Student: Which surface of the target, 5-hydroxyisourate hydrolase, does this nanobody cover?

The target: MSPITTHVLDIAKGSPAKNVPIQLESWINSEWQLLGRGSTNADGRLTNLLEPGSLAKGNYRISFDVEKYFISQNIESFFYPVVRIEFEILNPEQHYHVPLLLSPFGYSTYRGS

The starting nanobody: QVQLVESGGGLVQAGDSLRLSCAASGRTTSIVFMGWFRQAPGKERERVASIMLGNDKADYADSVKGRFTISRDNAKRTLYLQMNTLKPEDTAVYYCAAVSRRMQIYWGQGTQVTVSS

Computed backbone of the complex, before any changes:
Amino acid sequence: MSPITTHVLDIAKGSPAKNVPIQLESWINSEWQLLGRGSTNADGRLTNLLEPGSLAKGNYRISFDVEKYFISQNIESFFYPVVRIEFEILNPEQHYHVPLLLSPFGYSTYRGS
Amino acid sequence: QVQLVESGGGLVQAGDSLRLSCAASGRTTSIVFMGWFRQAPGKERERVASIMLGNDKADYADSVKGRFTISRDNAKRTLYLQMNTLKPEDTAVYYCAAVSRRMQIYWGQGTQVTVSS
């Protein structure tokens, strides 16, 4: 189980957002370095971004290619090409869930459970 | 568990107003988002209006802006949709939905709104 997971819900349609490309980066040596990537499954989840036990203290950024998703849904009017969420991990032994409630002109995120 | 019960639907004429209510019960303290969705015959379900519970930020589908208003009471257990200047195109089953911090989606059973010309 990846120590960082995510879940994307399309709240304009009221459904999971499938096939949203996602990448996870960490801030190392004054650069963002790619740690993992994937796409959401049919339930809108991505649970295999990192190997178990591989988390370290530091700053992370998760990026959602929401433009690719919107285009795949025949939505041509949207405000965000990418949603990037930066967060800090102080206790690498915990699990971190970073969900996205997504619509074409707004989004919300919070630390999930 | 969270249970949602809609009420207030019915048959009205074009130009009329209608107010929908959604009573929420159960473990409602974990809810971060509530909204109204509708599904007309032969169409996919669509969001009509929604509200984020943390800041009461409302959002509306373009087709209902200026006509519909989402609100909730001070106890935060009832969600309302005030629907003014109703059109035949608003005919649908209207559903209340809630999303928890764990991203579980809860749905009501729906209430029918029919707008005759």

Tutor: It covers strands bearing the target's His7, Leu9 and Leu101, the turn from Ile11 to Gly14, and the tail from Tyr110 to Ser113. Numbering runs sequentially along each chain, without an antibody scheme. Every structure here, and every gain, loss or tie, is computed rather than measured.

Student: What does the first round, F33L+V99L+S100T, do to the nanobody?

Tutor: It is predicted to bind worse, so the starting design remains the current lead. Originally, CDR1's Phe33 rests against the target's Ile11, while in CDR3 Val99 meets target Leu9 and Ser100's backbone hydrogen-bonds to target Tyr110. The variant has no reliable placement, leaving its contacts unknown.

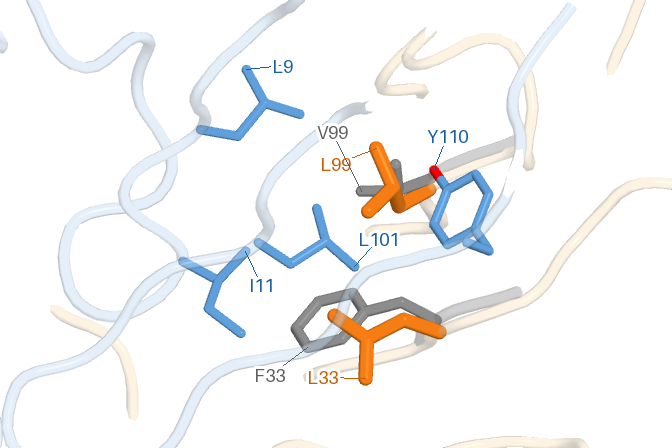
V99L and F33L, overlaid on the earlier pose near target Leu9 and Ile11, with old side chains gray, new ones orange and target residues blue. These views use one predicted model apiece and draw its polar contacts as dashes; a bond that most other predictions lack is treated as absent in the text.

Student: And R101K+R102S+I105S, all in CDR3?

Tutor: Predicted binding is reduced. In the lead, Arg101 hydrogen-bonds to the target's Arg111 backbone, Arg102 touches target Ser113, and Ile105 covers target Leu9. Shorter replacements might give up these contacts, but the new pose is too uncertain to tell.

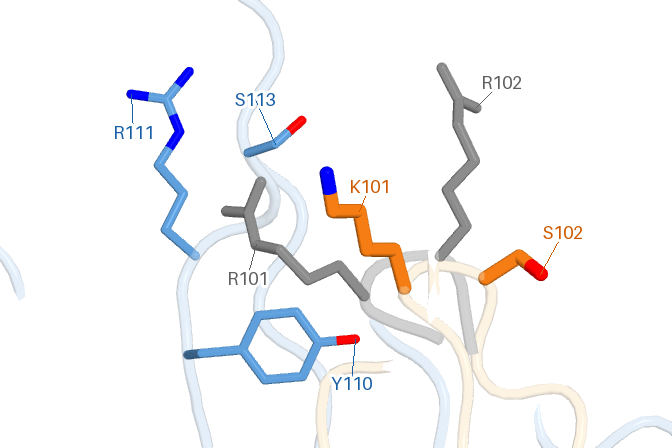
R101K and R102S near target Tyr110, Arg111 and Ser113.

Student: What about M52H in CDR2?

Tutor: That is expected to hurt. Met52 lies against the target's Leu101 and Ser108. A rigid, polar ring may suit that spot less than a flexible, greasy chain, though no dependable pose shows it.

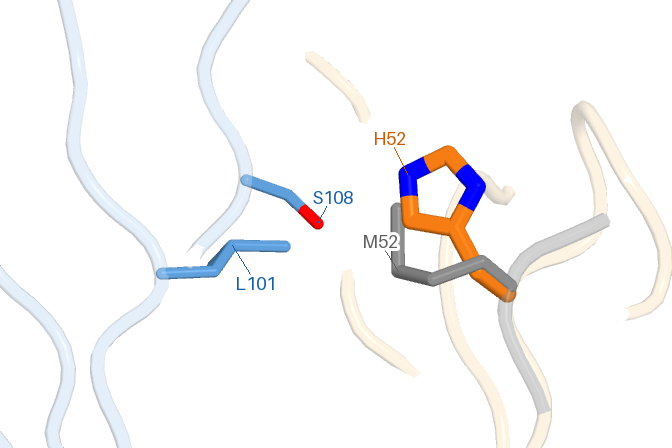
M52H beside target Leu101 and Ser108.

Student: How does S100Y+R102K+I105T fare?

Tutor: Predicted affinity is lower. These positions contact the target's Tyr110, Ser113 and Leu9, respectively, in the lead. The variant's placement is unclear, and no single change can be blamed.

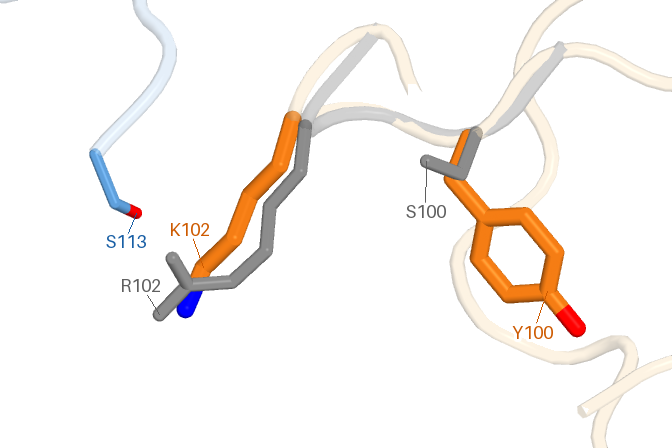
R102K and S100Y, with target Ser113.

Student: What happens with M103S in CDR3?

Tutor: It is predicted to bind far better and becomes the current lead. Met103 leaned on the target's His7, Leu9, Pro99 and Leu101. Serine keeps touching His7 and Pro99, hydrogen-bonds to target His7 and His97, and also bonds to His7 through its backbone. A small hydroxyl group probably suits those polar histidines.

Elsewhere, the binder's Phe33 reaches target Leu101, its framework Arg45 bonds to the target's Lys13 backbone, and its Arg101 pairs backbones with target Ser113. Binder Arg102 slips mostly away from Ser113.

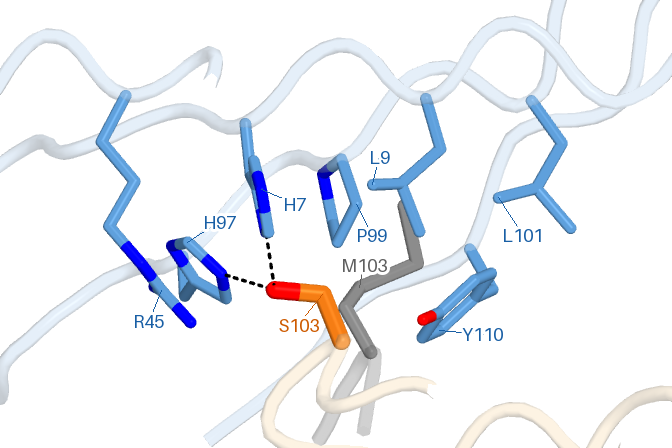
M103S among target His7, Leu9, His97 and Pro99.

Student: Building on that, what of M52I+R102A+S103E?

Tutor: Predicted binding is sharply reduced. Glu103 still bonds to the target's histidines and forms a salt bridge with the target's Arg45, but loses the backbone bond. Ile52 leaves target Leu101 and Ser108, and Ala102 makes little contact. The pose shifts, pulling framework Phe37 off target Lys13 and Gly14, which may outweigh the new charge pair.

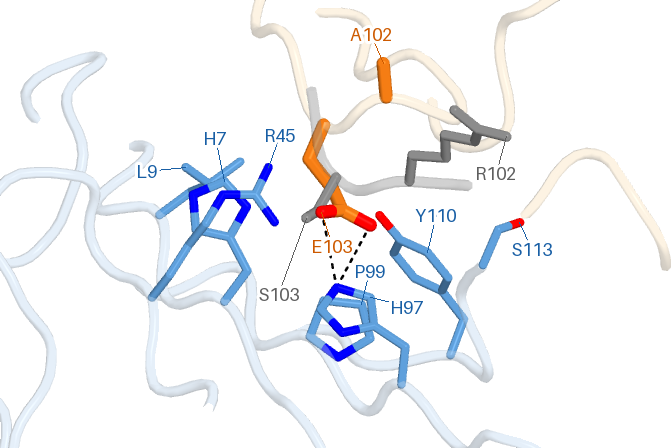
S103E and R102A near target His7, Arg45 and His97.

Student: And F33L by itself?

Tutor: It is less likely to bind, by the model. Leucine only grazes the target's Ile11 and Leu101, and binder Val99 loses target Leu9. The broad aromatic ring seems to fill this hydrophobic patch more fully.

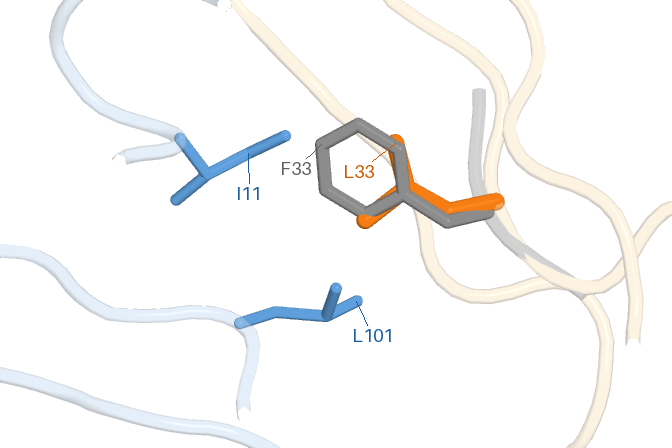
F33L beside target Ile11 and Leu101.

Student: Where does A58I+S100D+S103M land?

Tutor: Predicted affinity is much lower. CDR2 position 58 has no consistent contact either way, and Asp100 loses the backbone bond to target Tyr110. Met103 regains hydrophobic contacts but gives up the bonds to target His7 and His97. Undoing the serine is a plausible cause, though it isn't isolated here.

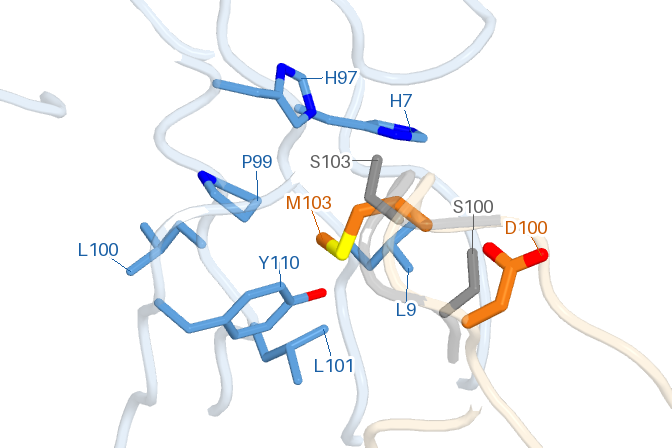
S103M and S100D near target His7, His97 and Tyr110.

Student: What does S100V do?

Tutor: Predicted binding is essentially unchanged, and the lead keeps serine. Valine makes the same bond to target Tyr110 through its backbone, which may explain why the hydroxyl isn't missed.

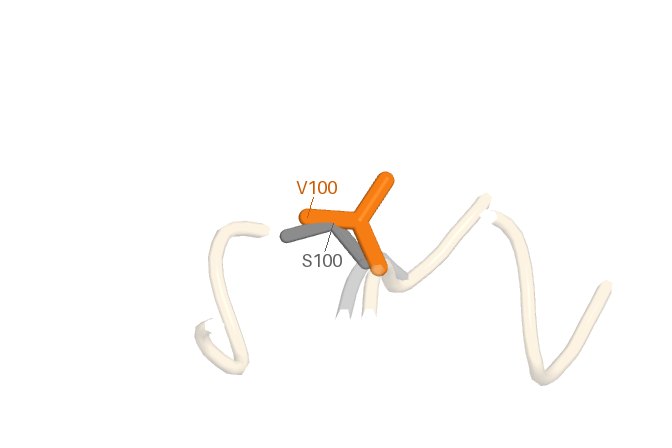
S100V, with no target residue close enough to draw.

Student: How about R102N+S103N+Q104E?

Tutor: It is predicted to bind far worse. Asn102 gains a backbone bond to target Ser113, and Glu104 forms a salt bridge with target Arg45, which glutamine only brushed. Asn103 keeps its backbone bond to target His7 and bonds to target Tyr110, but lacks serine's side-chain bonds to the histidines. Those may matter more than the additions.

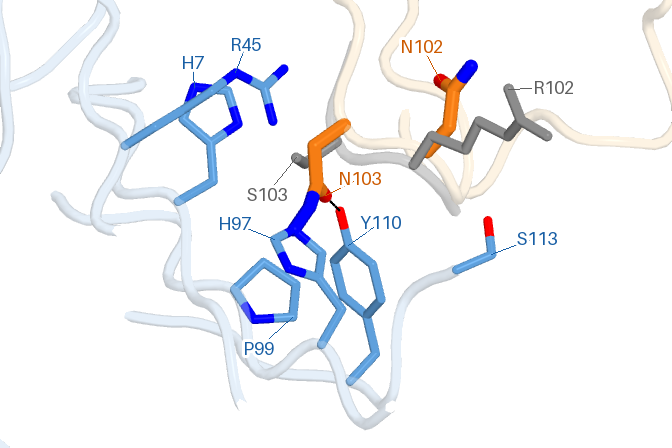
S103N and R102N near target His7, His97, Tyr110 and Ser113.

Student: What comes of F33V+R102V+S103G?

Tutor: That is expected to hurt badly, and the model finds no trustworthy pose. Arg102 had little contact to lose, so I suspect removing the ring that meets target Ile11 and the hydroxyl that meets the target's histidines.

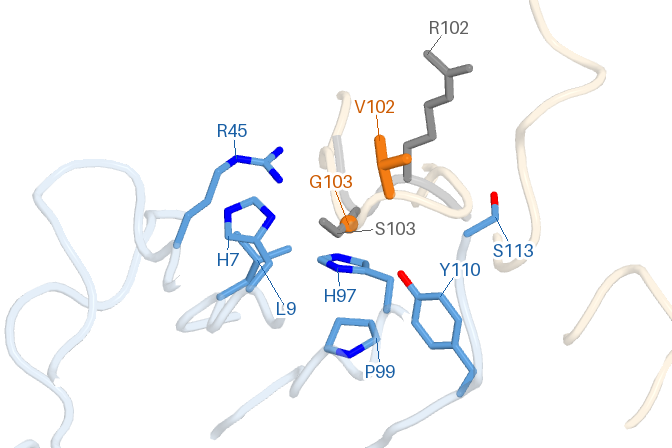
S103G and R102V near target His7, His97 and Ser113.

Student: And M52I+S100D+R102E?

Tutor: Predicted affinity is lower. Asp100 keeps the backbone bond to target Tyr110, and Glu102 stays as peripheral as arginine was. Ile52 makes only faint contact with target Leu101 and Ser108. Its shorter reach may be responsible, although the added negative charge could also contribute.

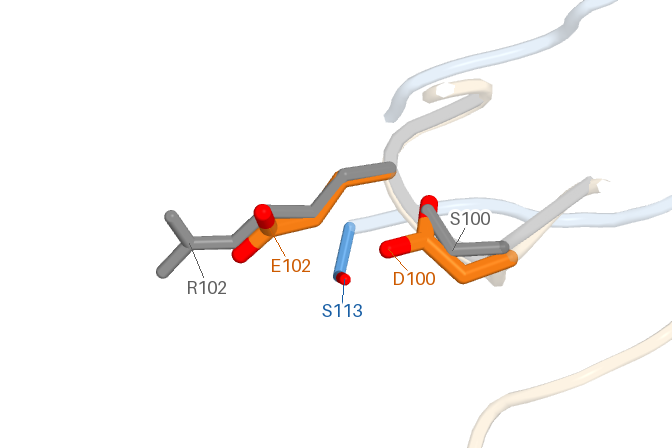
R102E and S100D, with target Ser113.

Student: What about M52L+V99F+I105V?

Tutor: It is much less likely to bind, by the model. In the lead, Met52 meets target Leu101, Val99 meets target Leu9, and Ile105 just brushes target Gly14. Phenylalanine might crowd Leu9, but without a credible pose that is a guess.

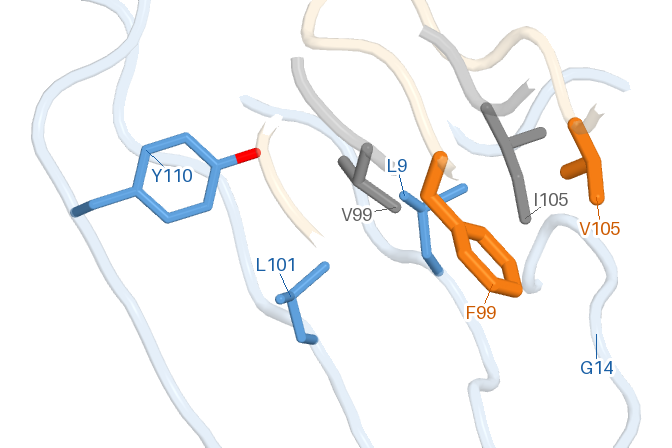
V99F and I105V near target Leu9, Gly14 and Leu101.

Student: How does S103L do alone?

Tutor: Predicted binding drops steeply. The pose is unresolved, but leucine's side chain cannot hydrogen-bond to target His7 or His97. Like methionine, it probably brings greasy bulk where a small polar group fits.

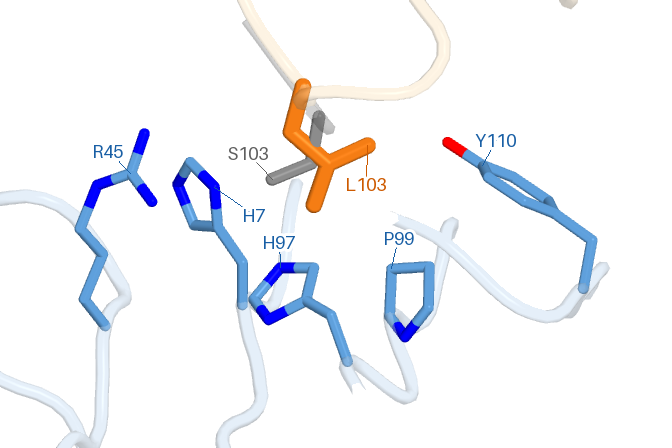
S103L near target His7, His97 and Pro99.

Student: And F33L+S103D+I105V?

Tutor: It is predicted to bind far worse, with no convincing placement. F33L was already unfavorable alone. Aspartate puts a charge where serine bonded to the target's histidines, but its share of the loss can't be separated.

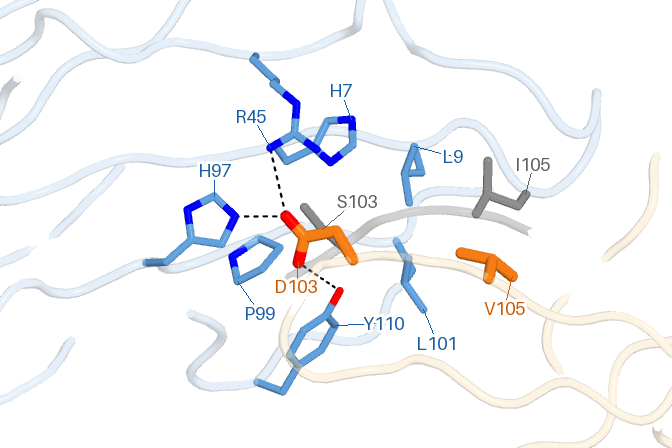
S103D and I105V near target His7, Leu9 and His97.

Student: What is the effect of M52N?

Tutor: Predicted affinity is much lower. Asparagine loses target Leu101 and scarcely reaches target Ser108, while the binder's Arg45 loses its bond to the target's Lys13 backbone. A short polar amide appears unable to replace methionine's hydrophobic reach.

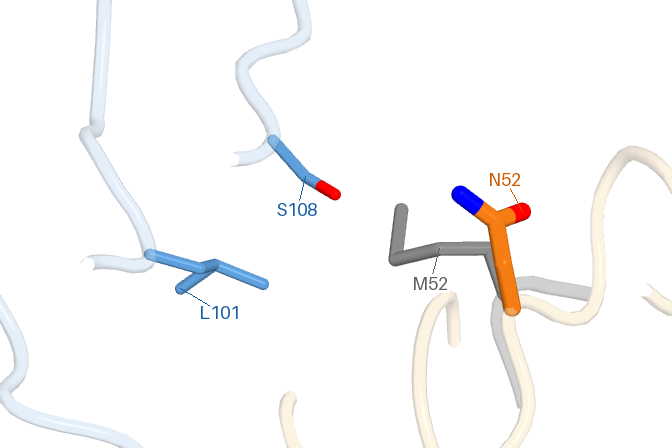
M52N beside target Leu101 and Ser108.

Student: What of M52F+L53P+S100D?

Tutor: Predicted binding is reduced. Phe52 keeps target Ser108 but loses target Leu101, suggesting that shape matters along with greasiness. Asp100 retains its backbone bond to target Tyr110. Position 53 makes no lasting contact as either residue, though proline could alter CDR2's shape.

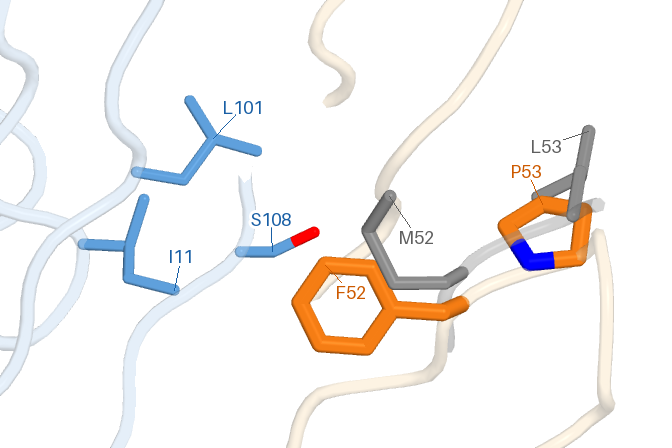
M52F and L53P near target Ile11, Leu101 and Ser108.

Student: How does V99I+R102A+Q104M fare?

Tutor: Predicted binding is improved, and this becomes the current lead. Ile99 keeps valine's contact with target Leu9 and extends to target Leu101. Ala102 and Met104, like their predecessors, only skim the surface near target Arg45. Fuller hydrophobic packing at 99 is a reasonable explanation, but the changes came together, so none can claim the credit.

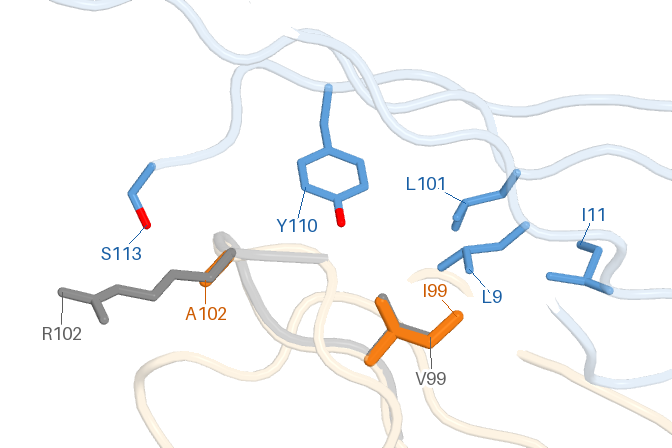
V99I and R102A near target Leu9, Leu101 and Ser113.

Student: And R101Y?

Tutor: It is predicted to bind worse. Tyrosine lies against target Tyr110 and keeps the backbone pairing with target Ser113, but loses arginine's packing there and its hydrogen bond to the target's Arg111 backbone. A long hydrogen-bond donor seems to suit this tail better than a ring.

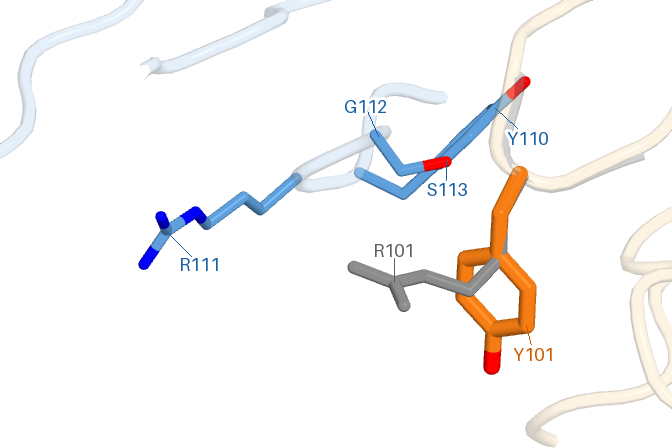
R101Y beside target Tyr110, Arg111 and Ser113.

Student: Which design comes out best overall?

Tutor: The one carrying V99I+R102A+S103 in place of methionine, along with Q104M: in full, V99I+R102A+M103S+Q104M. It is predicted to bind far better than the start, with a confidently modelled interface.

Its sequence: QVQLVESGGGLVQAGDSLRLSCAASGRTTSIVFMGWFRQAPGKERERVASIMLGNDKADYADSVKGRFTISRDNAKRTLYLQMNTLKPEDTAVYYCAAISRASMIYWGQGTQVTVSS

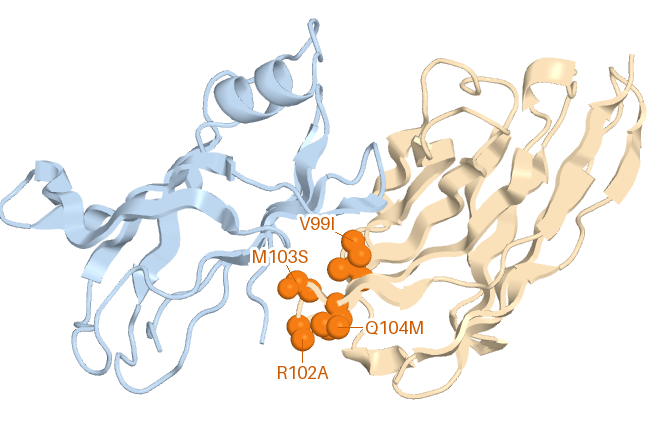
The whole final complex, with the target pale blue, the binder pale orange and side chains that differ from the start as orange spheres.

Student: So what does this target want from a binder?

Tutor: The predictions favor a small polar serine at binder position 103, bonding to target His7 and His97. Over the target's Leu9, Ile11 and Leu101 they favor fitted hydrophobic side chains: aromatic Phe33, flexible Met52 and isoleucine or valine at 99. Binder Arg101 holds the target's tail, helped by Val32 and the backbone of position 100, which accepts serine or valine. Binder positions 102 and 104 contribute little direct contact.

The framework's Phe37, Arg45, Arg47 and Trp107 cradle the target's Ile11 to Gly14 turn, and binder Glu44 forms a salt bridge with target Lys13. These went unchanged, so their preferences are untested.

The predictions argue against greasy bulk at 103, polar replacements at 52, shrinking Phe33 and tyrosine at 101. Designs that gained a salt bridge to target Arg45 while giving up Ser103 also fared poorly in the model.